Interviewer: The target is a response regulator from Sphingomonadaceae, possibly one domain of a longer protein, and the binder is a nanobody. Residues are numbered sequentially along each chain.
Target sequence: MGRSLVGQYILIVEDEYFIAADLARALEAEGATILGPFCDLVLAMKAARENHIDLALLDVNLNGEHCYSVAELLEDRAVPFLFLTGYDRATLPERFRSVPRLTKPFSTGAVLREIGQLVVD
Starting binder sequence: QVQLQESGGGLVQPGGSLRLSCAASGSVSSIKQMGWYRQPPGKQREWVATIYSDGDTLYADSVKGRFAISRDNAKNTVYLQMNDLKPEDTAVYYCNARQGFALSWGQGTQVTVSS

Computed backbone of the complex, before any changes:
């Protein structure tokens, strides 16, 4: 079985420990280098600004705050990302309405399928 | 649609220098970042350096202090100055560019560091 994410740097911003750990493990098994997981918005912003990122997985709610500042930086830099959310589509700001999302609970297989669509070159 | 053309690769002795160029053509006005990757023989492609449209630069730890990425906006060209080259820098070097979420790659240029 091929390793479809070899050479990819993936940012994970997620405050739920088991979800974050499962995501990191699944992506590393496909060859990715993981930045994070980060559960703190200040640390996530710093990492996003200071590190190379090929794509990102962003939890919409991070410790009661929205991660939209990270999403804005990534959009300004043309870095693809998707949202991990417990909310329906109506709660996202309009600028992010077309961004792919996975509603919790989700499988790591579903995450890999969505990521595969973002990183195909 | 962006087309990328790398140049400047070659054979060099350890400790030497090379300057790679990546000229972008086509729909270049919305490029948000350009970067360099390399693929050593028998290994996976790995990230080397990135320059963003706001001028920020980032480097892989293995090349910090030895490599410098820069951009000439008038020519839509990105450069990678590689100094103090080591045998482990031997690789095919690829340029890439992103505009929106579109990703473009060049065809690569060979760099060989050998005594």
């Amino acid at each position: 079985m091929g390793r479809s994410l070899v050479g990819q740097y993936i940012l994970i911003v997620e405050d739920e420990y088991f979800i974050a750990a499962d995501l990191a493990r699944a992506l590393e098994a496909e060859g990715a280098t993981i930045l994070g997981p980060f559960c703190d918005l200040v640390l996530a912003m710093k990492a996003a600004r200071e590190n190379h990122i090929d794509l990102a997985l962003l939890d919409v709610n991070l410790n009661g705050e929205h991660c939209y500042s990270v999403a804005e930086l990534l959009e300004d830099r043309a870095v693809p990302f998707l949202f991990l959310t417990g909310y329906d589509r109506a709660t996202l700001p309009e600028r992010f309405r077309s961004v792919p999302r996975l509603t919790k609970p989700f499988s790591t297989g579903a995450v890999l399928r969505e990521i595969g669509q973002l990183v195909v070159d | 649609q962006v087309q990328l053309q790398e140049s400047g690769g070659g054979l060099v002795q350890p400790g030497g220098s090379l300057r790679l160029s990546c000229a972008a053509s086509g729909s270049v006005s919305s490029i948000k970042q350009m970067g360099w990757y390399r693929q050593p023989p028998g290994k996976q492609r790995e990230w080397v350096a990135t320059i963003y449209s706001d001028g920020d630069t980032l480097y892989a730890d293995s090349v910090k202090g030895r490599f410098a990425i820069s951009r000439d906006n008038a020519k839509n060209t990105v450069y990678l100055q590689m100094n103090d080259l080591k045998p482990e820098d031997t690789a095919v070097y690829y340029c890439n560019a992103r505009q929106g979420f579109a990703l473009s790659w060049g065809q690569g240029t060979q760099v060989t560091v050998s005594s």
The structures are computed, and so is every reported effect on binding, which comes from scoring the modelled interface and not from an experiment.

Interviewer: Take Arg98Glu, in the binder's third CDR. What is the change in predicted affinity?

Designer: Predicted affinity falls, and by a large margin. In the starting design, Arg98 forms a salt bridge with the target's Asp54 and lies against its Ala78. The model cannot place the variant reliably, so there are no new contacts to read. A likely reason is charge: glutamate puts a negative group where a positive one had been pairing with an aspartate. The starting design stays as the incumbent.

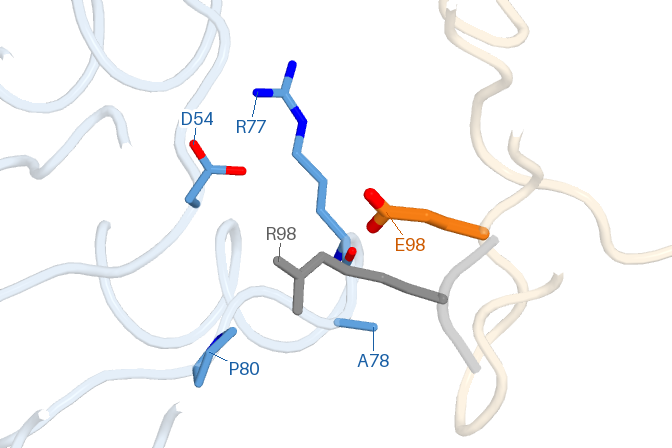
Arg98Glu near the target's Asp54, Arg77, Ala78 and Pro80, with the old side chain in gray, the new one in orange and the target's residues in blue. Here and below, any dashes link polar atoms that lie close in one sampled model; a bond that most other predictions lack is treated as absent in the text.

Interviewer: Next is Phe101Ile, in the same CDR. Is this variant a weaker or stronger partner for the target?

Designer: Apparently neither; the prediction is about level. Phe101 packs against the target's Pro80, while Ile101 only grazes it. Both side chains are nonpolar, and the thinner contact seems to cost little, which suggests that the aromatic ring is not contributing much here. The incumbent is unchanged.

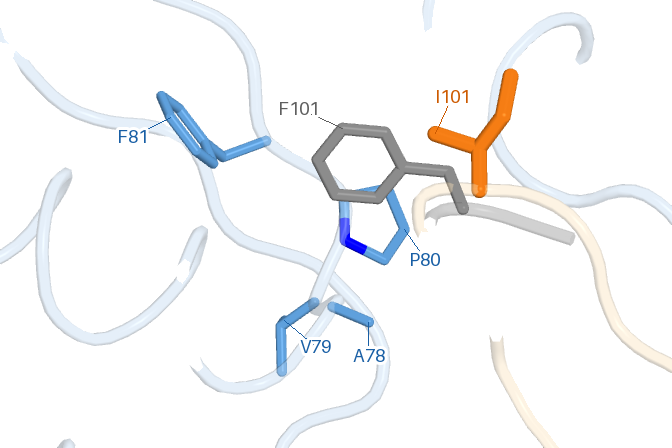
Phe101Ile beside the target's Ala78, Val79, Pro80 and Phe81.

Interviewer: Moving to the second CDR, if Tyr52Glu went into the binder, would the complex be more or less stable?

Designer: Much less stable, according to the prediction. Tyr52 lies against the target's Arg77, a helix residue. With glutamate the modelled pose becomes too uncertain to interpret. Opposite charges might look like a good match for an arginine, but this mutation also removes the aromatic ring, and that loss is the likelier cause. The incumbent keeps Tyr52.

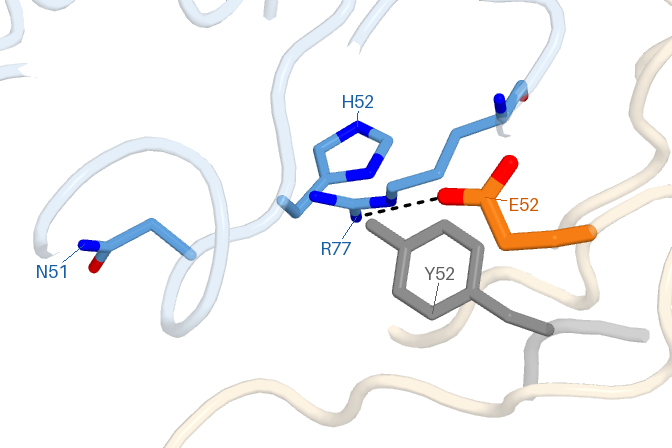
Tyr52Glu near the target's Asn51, His52 and Arg77.

Interviewer: Gly100Leu adds a side chain in the third CDR, where glycine has none. How does predicted affinity respond?

Designer: Predicted affinity rises clearly, and this variant becomes the incumbent. Gly100 has only a slight contact with the target's Ala78; Leu100 packs against Glu75. The model also loses two contacts elsewhere, the salt bridge from the binder's Asp54 to Arg77 and the packing of Phe101 on Pro80. The gain may come from the larger nonpolar surface that leucine offers, enough to outweigh those losses.

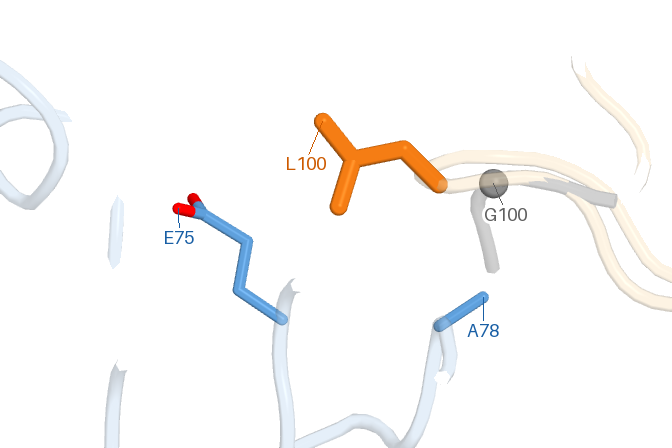
Gly100Leu beside the target's Glu75 and Ala78.

Interviewer: With Leu100 in place, a double variant brings Tyr52Glu back together with Leu58Tyr, both in the second CDR. Weaker or stronger?

Designer: Far weaker, by prediction. Tyr52 packs on Arg77 and Leu58 on the target's Glu50 and Asn51, but the variant has no dependable pose to compare. Tyr52Glu alone is already predicted to be very harmful in the starting design, so losing the ring at 52 probably matters again. What Leu58Tyr does by itself cannot be told from this pair. The incumbent stays.

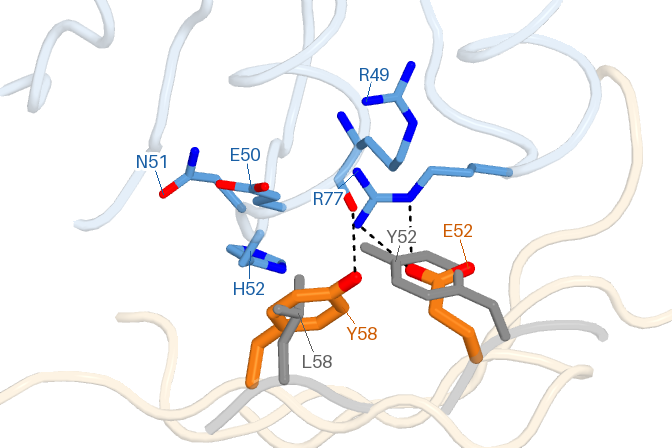
Tyr52Glu and Leu58Tyr near the target's Arg49, Glu50, Asn51, His52 and Arg77.

Interviewer: In the first CDR, Lys32Tyr is paired with Gln33Glu. Would the complex be more or less stable?

Designer: Much less stable, the model suggests. In the incumbent, Lys32 packs against the target's Asp76, Arg77 and Ala78, and the side chain of Gln33 hydrogen-bonds to the backbone of Arg77. The variant's own contacts cannot be read with confidence. One plausible factor is the loss of lysine's positive charge beside Asp76, but the two mutations arrive together and neither can be singled out. The incumbent is retained.

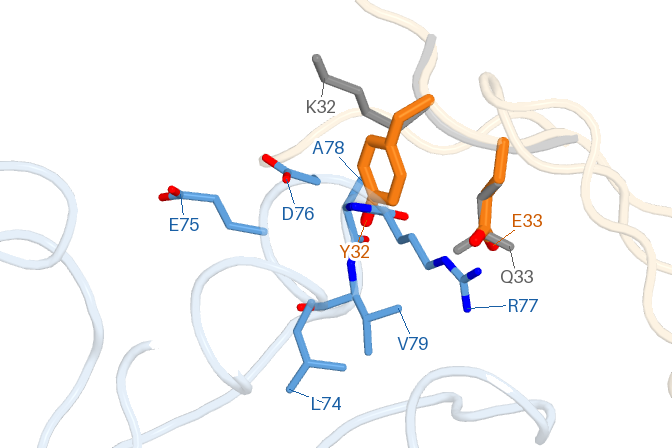
Lys32Tyr and Gln33Glu laid onto the earlier design's pose, near the target's Asp76, Arg77 and Ala78.

Interviewer: Asp56Trp swaps a small acid for a large aromatic in the second CDR. What change in affinity is predicted?

Designer: Predicted affinity holds steady. Asp56 forms a salt bridge with the target's Arg77; Trp56 gives that up and its side chain hydrogen-bonds to the backbone of Arg49 instead. The new polar contact may roughly compensate for the lost charge pair. With no improvement, the incumbent keeps Asp56.

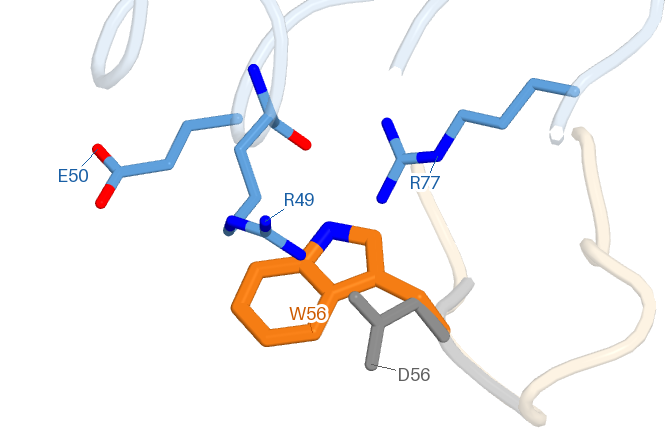
Asp56Trp near the target's Arg49, Glu50 and Arg77.

Interviewer: Lys32Tyr returns, now with Leu103Asp in the third CDR. Is the variant a weaker or stronger partner?

Designer: Much weaker, it appears from the prediction. Lys32 has the same contacts as before, with Asp76, Arg77 and Ala78, while Leu103 just brushes the target's Asp121. Again the model offers no trustworthy pose for the variant. Charge could be working against it at both sites, with a positive group lost near Asp76 and a negative one added near Asp121, though the pair does not show which matters more. The incumbent remains.

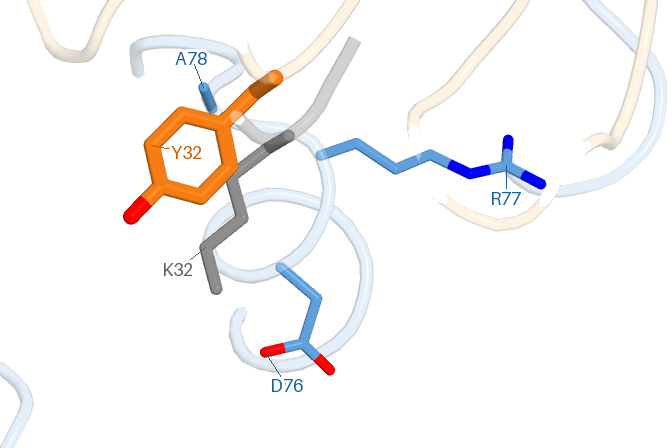
Lys32Tyr, from the variant that also carries Leu103Asp, beside the target's Asp76, Arg77 and Ala78.

Interviewer: Suppose Tyr52Leu and Leu100Tyr go in together. More stable or less?

Designer: Far less stable, on the model's reckoning. The incumbent has Tyr52 against Arg77 and Leu100 against Glu75, and neither replacement can be located with confidence. Leucine at 52 is nonpolar but has no ring, so the loss of aromaticity is again a reasonable suspect. Leu100Tyr is not tested separately, so its share is unknown. Both original residues stay in the incumbent.

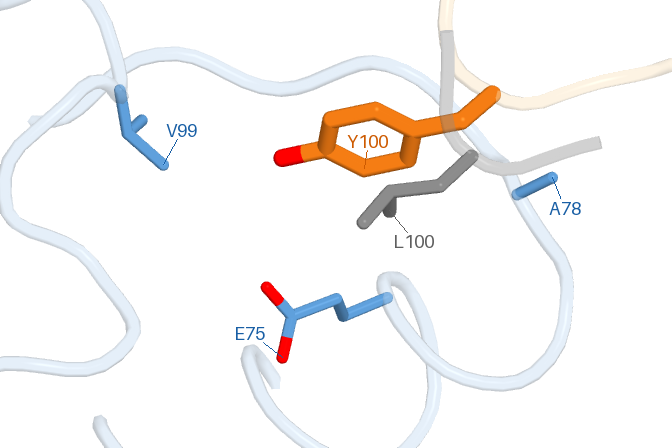
Leu100Tyr, from the variant that also carries Tyr52Leu, near the target's Glu75, Ala78 and Val99.

Interviewer: Leu103Phe puts a bigger nonpolar side chain at the edge of the third CDR. What happens to predicted affinity?

Designer: It holds about steady. Leu103 makes only light contact with Asp121, whereas Phe103 packs against the target's Pro80 and Val120. That looks like a better contact, yet the prediction does not improve, and the contacts themselves do not say why. The incumbent keeps Leu103.

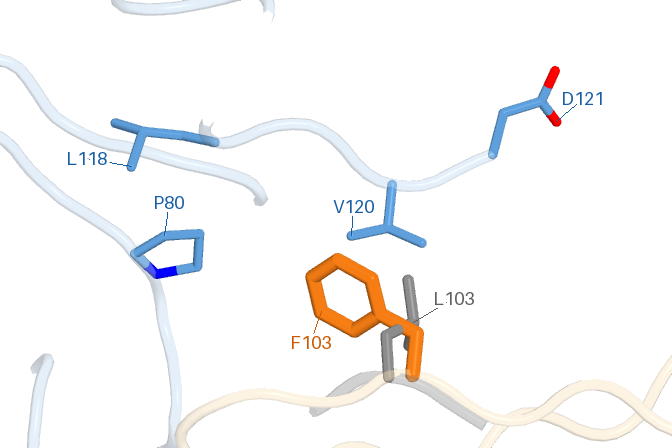
Leu103Phe near the target's Pro80, Leu118, Val120 and Asp121.

Interviewer: Another pair joins Ser30Ile in the first CDR with Arg98Val in the third. Weaker or stronger?

Designer: Far weaker, as predicted. Ser30 has no lasting contact with the target, and Arg98 packs on Ala78 in this version of the incumbent. The variant's pose is too doubtful to yield new contacts. Valine cannot supply arginine's positive charge, which may be the main problem, but Ser30Ile could also contribute. The incumbent carries on unchanged.

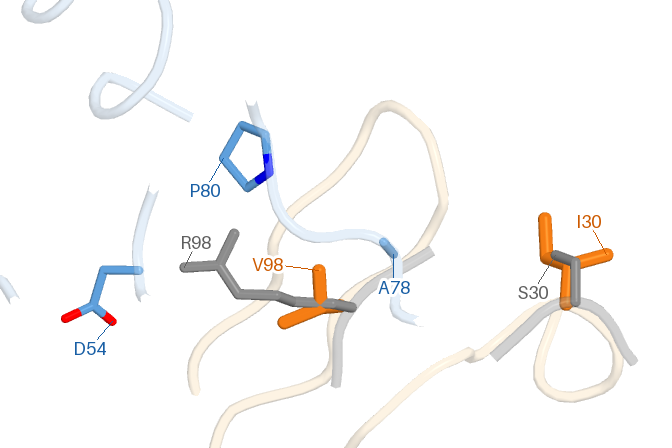
Ser30Ile and Arg98Val, with the target's Asp54, Ala78 and Pro80.

Interviewer: Ser53Tyr, in the second CDR, comes with Leu103Gln in the third. Would this pair make the complex more or less stable?

Designer: More stable, by a clear predicted margin, and the variant becomes the incumbent. The contacts do not explain it well. Ser53 lightly touches the target's Asp76, and Tyr53 has no steady contact at all. Leu103 grazes Asp121; Gln103 grazes both Val120 and Asp121. The two mutations are carried forward together, with the credit undivided.

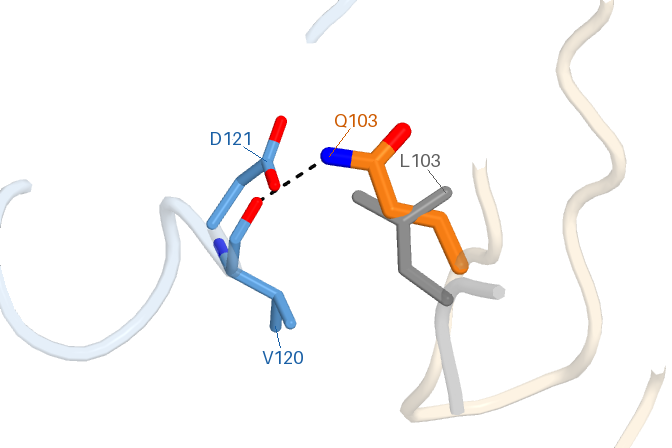
Leu103Gln, from the variant that also carries Ser53Tyr, beside the target's Val120 and Asp121.

Interviewer: Tyr52Gln tests a polar, uncharged side chain at 52. What is the predicted change in affinity?

Designer: A large fall. Tyr52 packs on the target's Arg77 in the incumbent, and with glutamine the model no longer gives a reliable arrangement. Glutamate, leucine and glutamine differ in charge and polarity, but all lack an aromatic ring, so the ring is the most consistent explanation. The incumbent keeps its tyrosine.

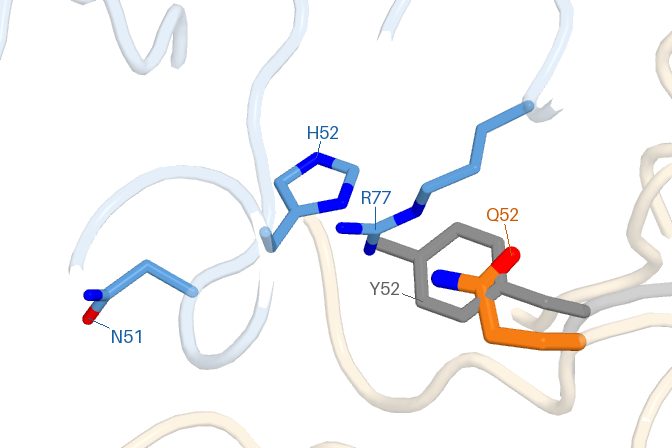
Tyr52Gln near the target's Asn51, His52 and Arg77.

Interviewer: Leu58Thr, in the second CDR, is combined with Phe101Tyr in the third. Is this a weaker or stronger partner?

Designer: Stronger, it appears, with a clear predicted gain; this is the new incumbent. Leu58 packs on the target's Glu50 and Asn51, while Thr58 keeps only Asn51. Residue 101 lightly touches Val120 before and after. Nearby, Thr50 gains a hydrogen bond to the target's His52, and the side chain of Tyr52 gains one to the backbone of Asn51. Threonine's smaller size may make room for those bonds, but the pair does not isolate its effect from that of Phe101Tyr.

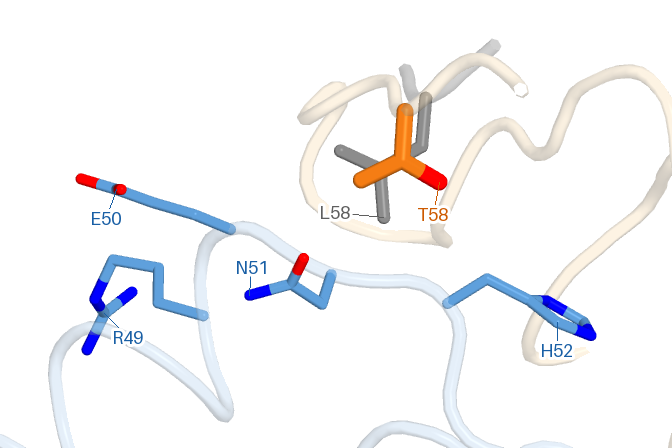
Leu58Thr, from the variant that also carries Phe101Tyr, near the target's Arg49, Glu50, Asn51 and His52.

Interviewer: Now Asp54Ser in the second CDR, together with Tyr101Lys. More or less stable?

Designer: Much less stable, by prediction. The binder's Asp54 forms a salt bridge with Arg77 in the incumbent; Ser54 makes no steady contact. Tyr101's light touch on Val120 also disappears with lysine. Losing the negative charge opposite Arg77 is the more obvious cost, though both changes may count. The incumbent stands.

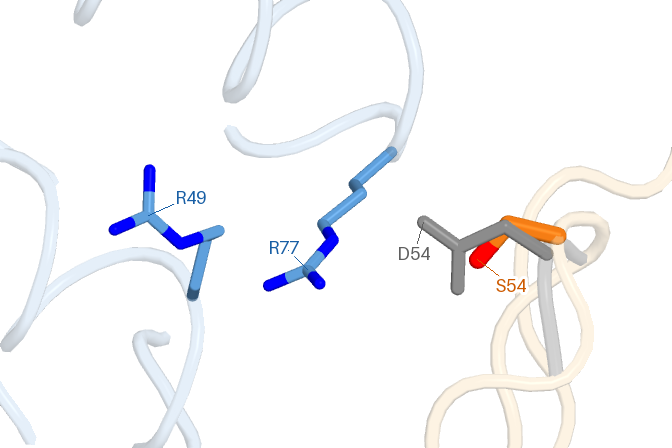
Asp54Ser, from the variant that also carries Tyr101Lys, near the target's Arg49 and Arg77.

Interviewer: Thr58Asn offers a slightly larger polar side chain. How does predicted affinity change?

Designer: It falls, plainly but not drastically. Thr58 packs on Asn51. Asn58 packs on both Glu50 and Asn51 and hydrogen-bonds through its side chain to the backbone of Arg49, so its own contacts look richer. However, Tyr52 loses its bond to the backbone of Asn51. The larger side chain may disturb that neighbor, at a cost greater than the local gain. Thr58 stays in the incumbent.

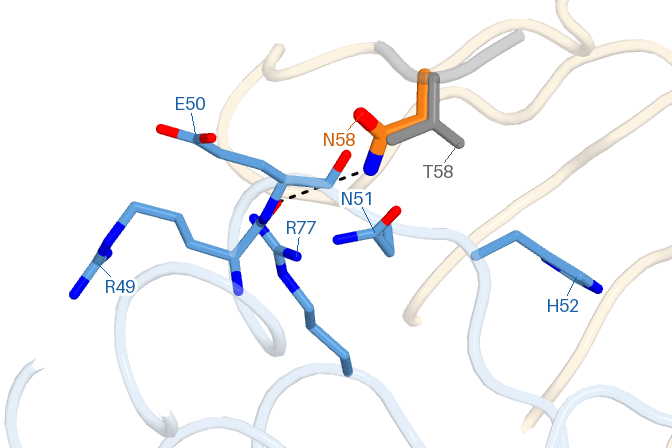
Thr58Asn near the target's Arg49, Glu50, Asn51, His52 and Arg77.

Interviewer: What about Asp54Ile with Leu100Ile? Weaker or stronger?

Designer: Far weaker, according to the prediction. Asp54 again loses its salt bridge with Arg77, and Ile54 finds no steady contact in exchange. Leu100 lightly touches Glu75 and Ala78, while Ile100 packs on Ala78. That firmer packing does not rescue the pair, and the missing charge at 54 is a likely reason. The incumbent is kept.

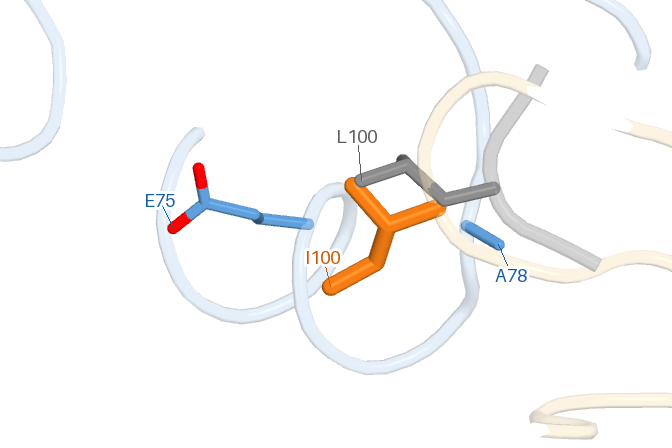
Leu100Ile, from the variant that also carries Asp54Ile, beside the target's Glu75 and Ala78.

Interviewer: And Gln33Ser, alone in the first CDR: would the complex be more or less stable?

Designer: Much less stable, the model predicts. The side chain of Gln33 hydrogen-bonds to the backbone of Arg77, but Ser33 merely skims that residue, and Tyr52 loses its bond to the backbone of Asn51. Serine is polar too, so its shorter reach is the probable weakness. The incumbent is unchanged.

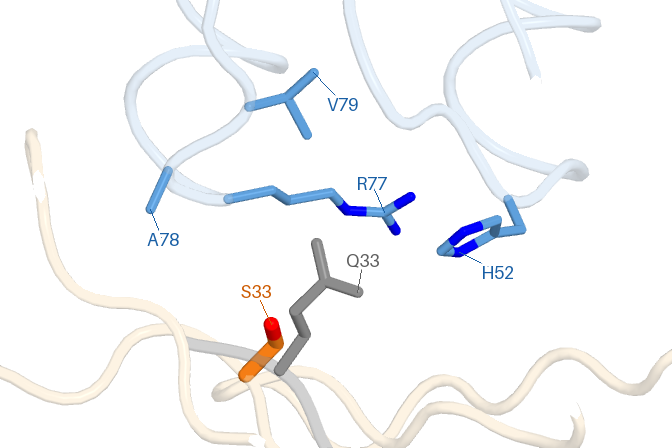
Gln33Ser near the target's His52, Arg77, Ala78 and Val79.

Interviewer: Which design finishes as the best?

Designer: The variant that brings in Leu58Thr and Phe101Tyr, on top of Gly100Leu, Ser53Tyr and Leu103Gln. It is predicted to bind far better than the starting design, with moderate confidence in the modelled interface. Whether it really binds is unknown.
Final binder sequence: QVQLQESGGGLVQPGGSLRLSCAASGSVSSIKQMGWYRQPPGKQREWVATIYYDGDTTYADSVKGRFAISRDNAKNTVYLQMNDLKPEDTAVYYCNARQLYAQSWGQGTQVTVSS

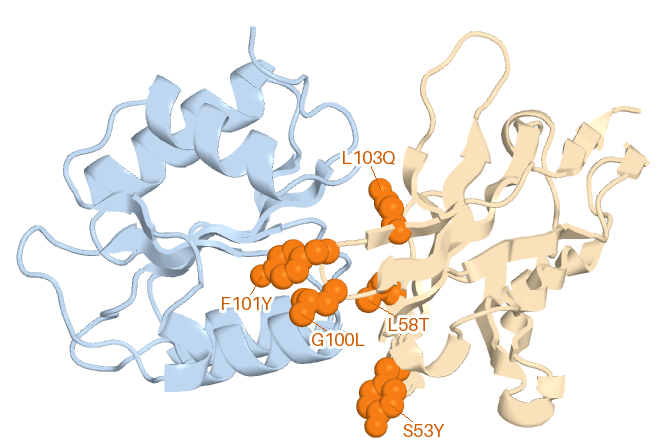
The whole final complex, with the target in pale blue, the binder in pale orange and the side chains that differ from the start as orange spheres.

Interviewer: What does this target want from a binder?

Designer: The predictions favor a binder built around the target's Arg77. Position 52 needs an aromatic tyrosine: glutamate, leucine and glutamine all go with large predicted losses. Position 33 needs glutamine's reach to the backbone of Arg77, since serine falls short. Position 54 appears to need a negative charge, though both replacements are tested only in pairs. Asp56 also pairs with Arg77, but tryptophan there is predicted to do about as well.

Around that center, Arg98 suits the target's Asp54; reversing its charge is predicted to be very costly. A positive Lys32 seems to suit Asp76, with the caution that its replacements always come with a second mutation. At 100, leucine is favored over glycine. At 58, a compact threonine is favored over asparagine, while its advantage over leucine is tied to Phe101Tyr.

The edge near Pro80 and Val120 is more tolerant: isoleucine at 101 and phenylalanine at 103 each leave the prediction about level. Gln103 belongs to a favorable pair, so its own value is unsettled. The things to avoid are losing the ring at 52, shortening 33, and putting a negative charge at 98. More contact is not a reliable guide by itself, as Leu103Phe and Thr58Asn both show.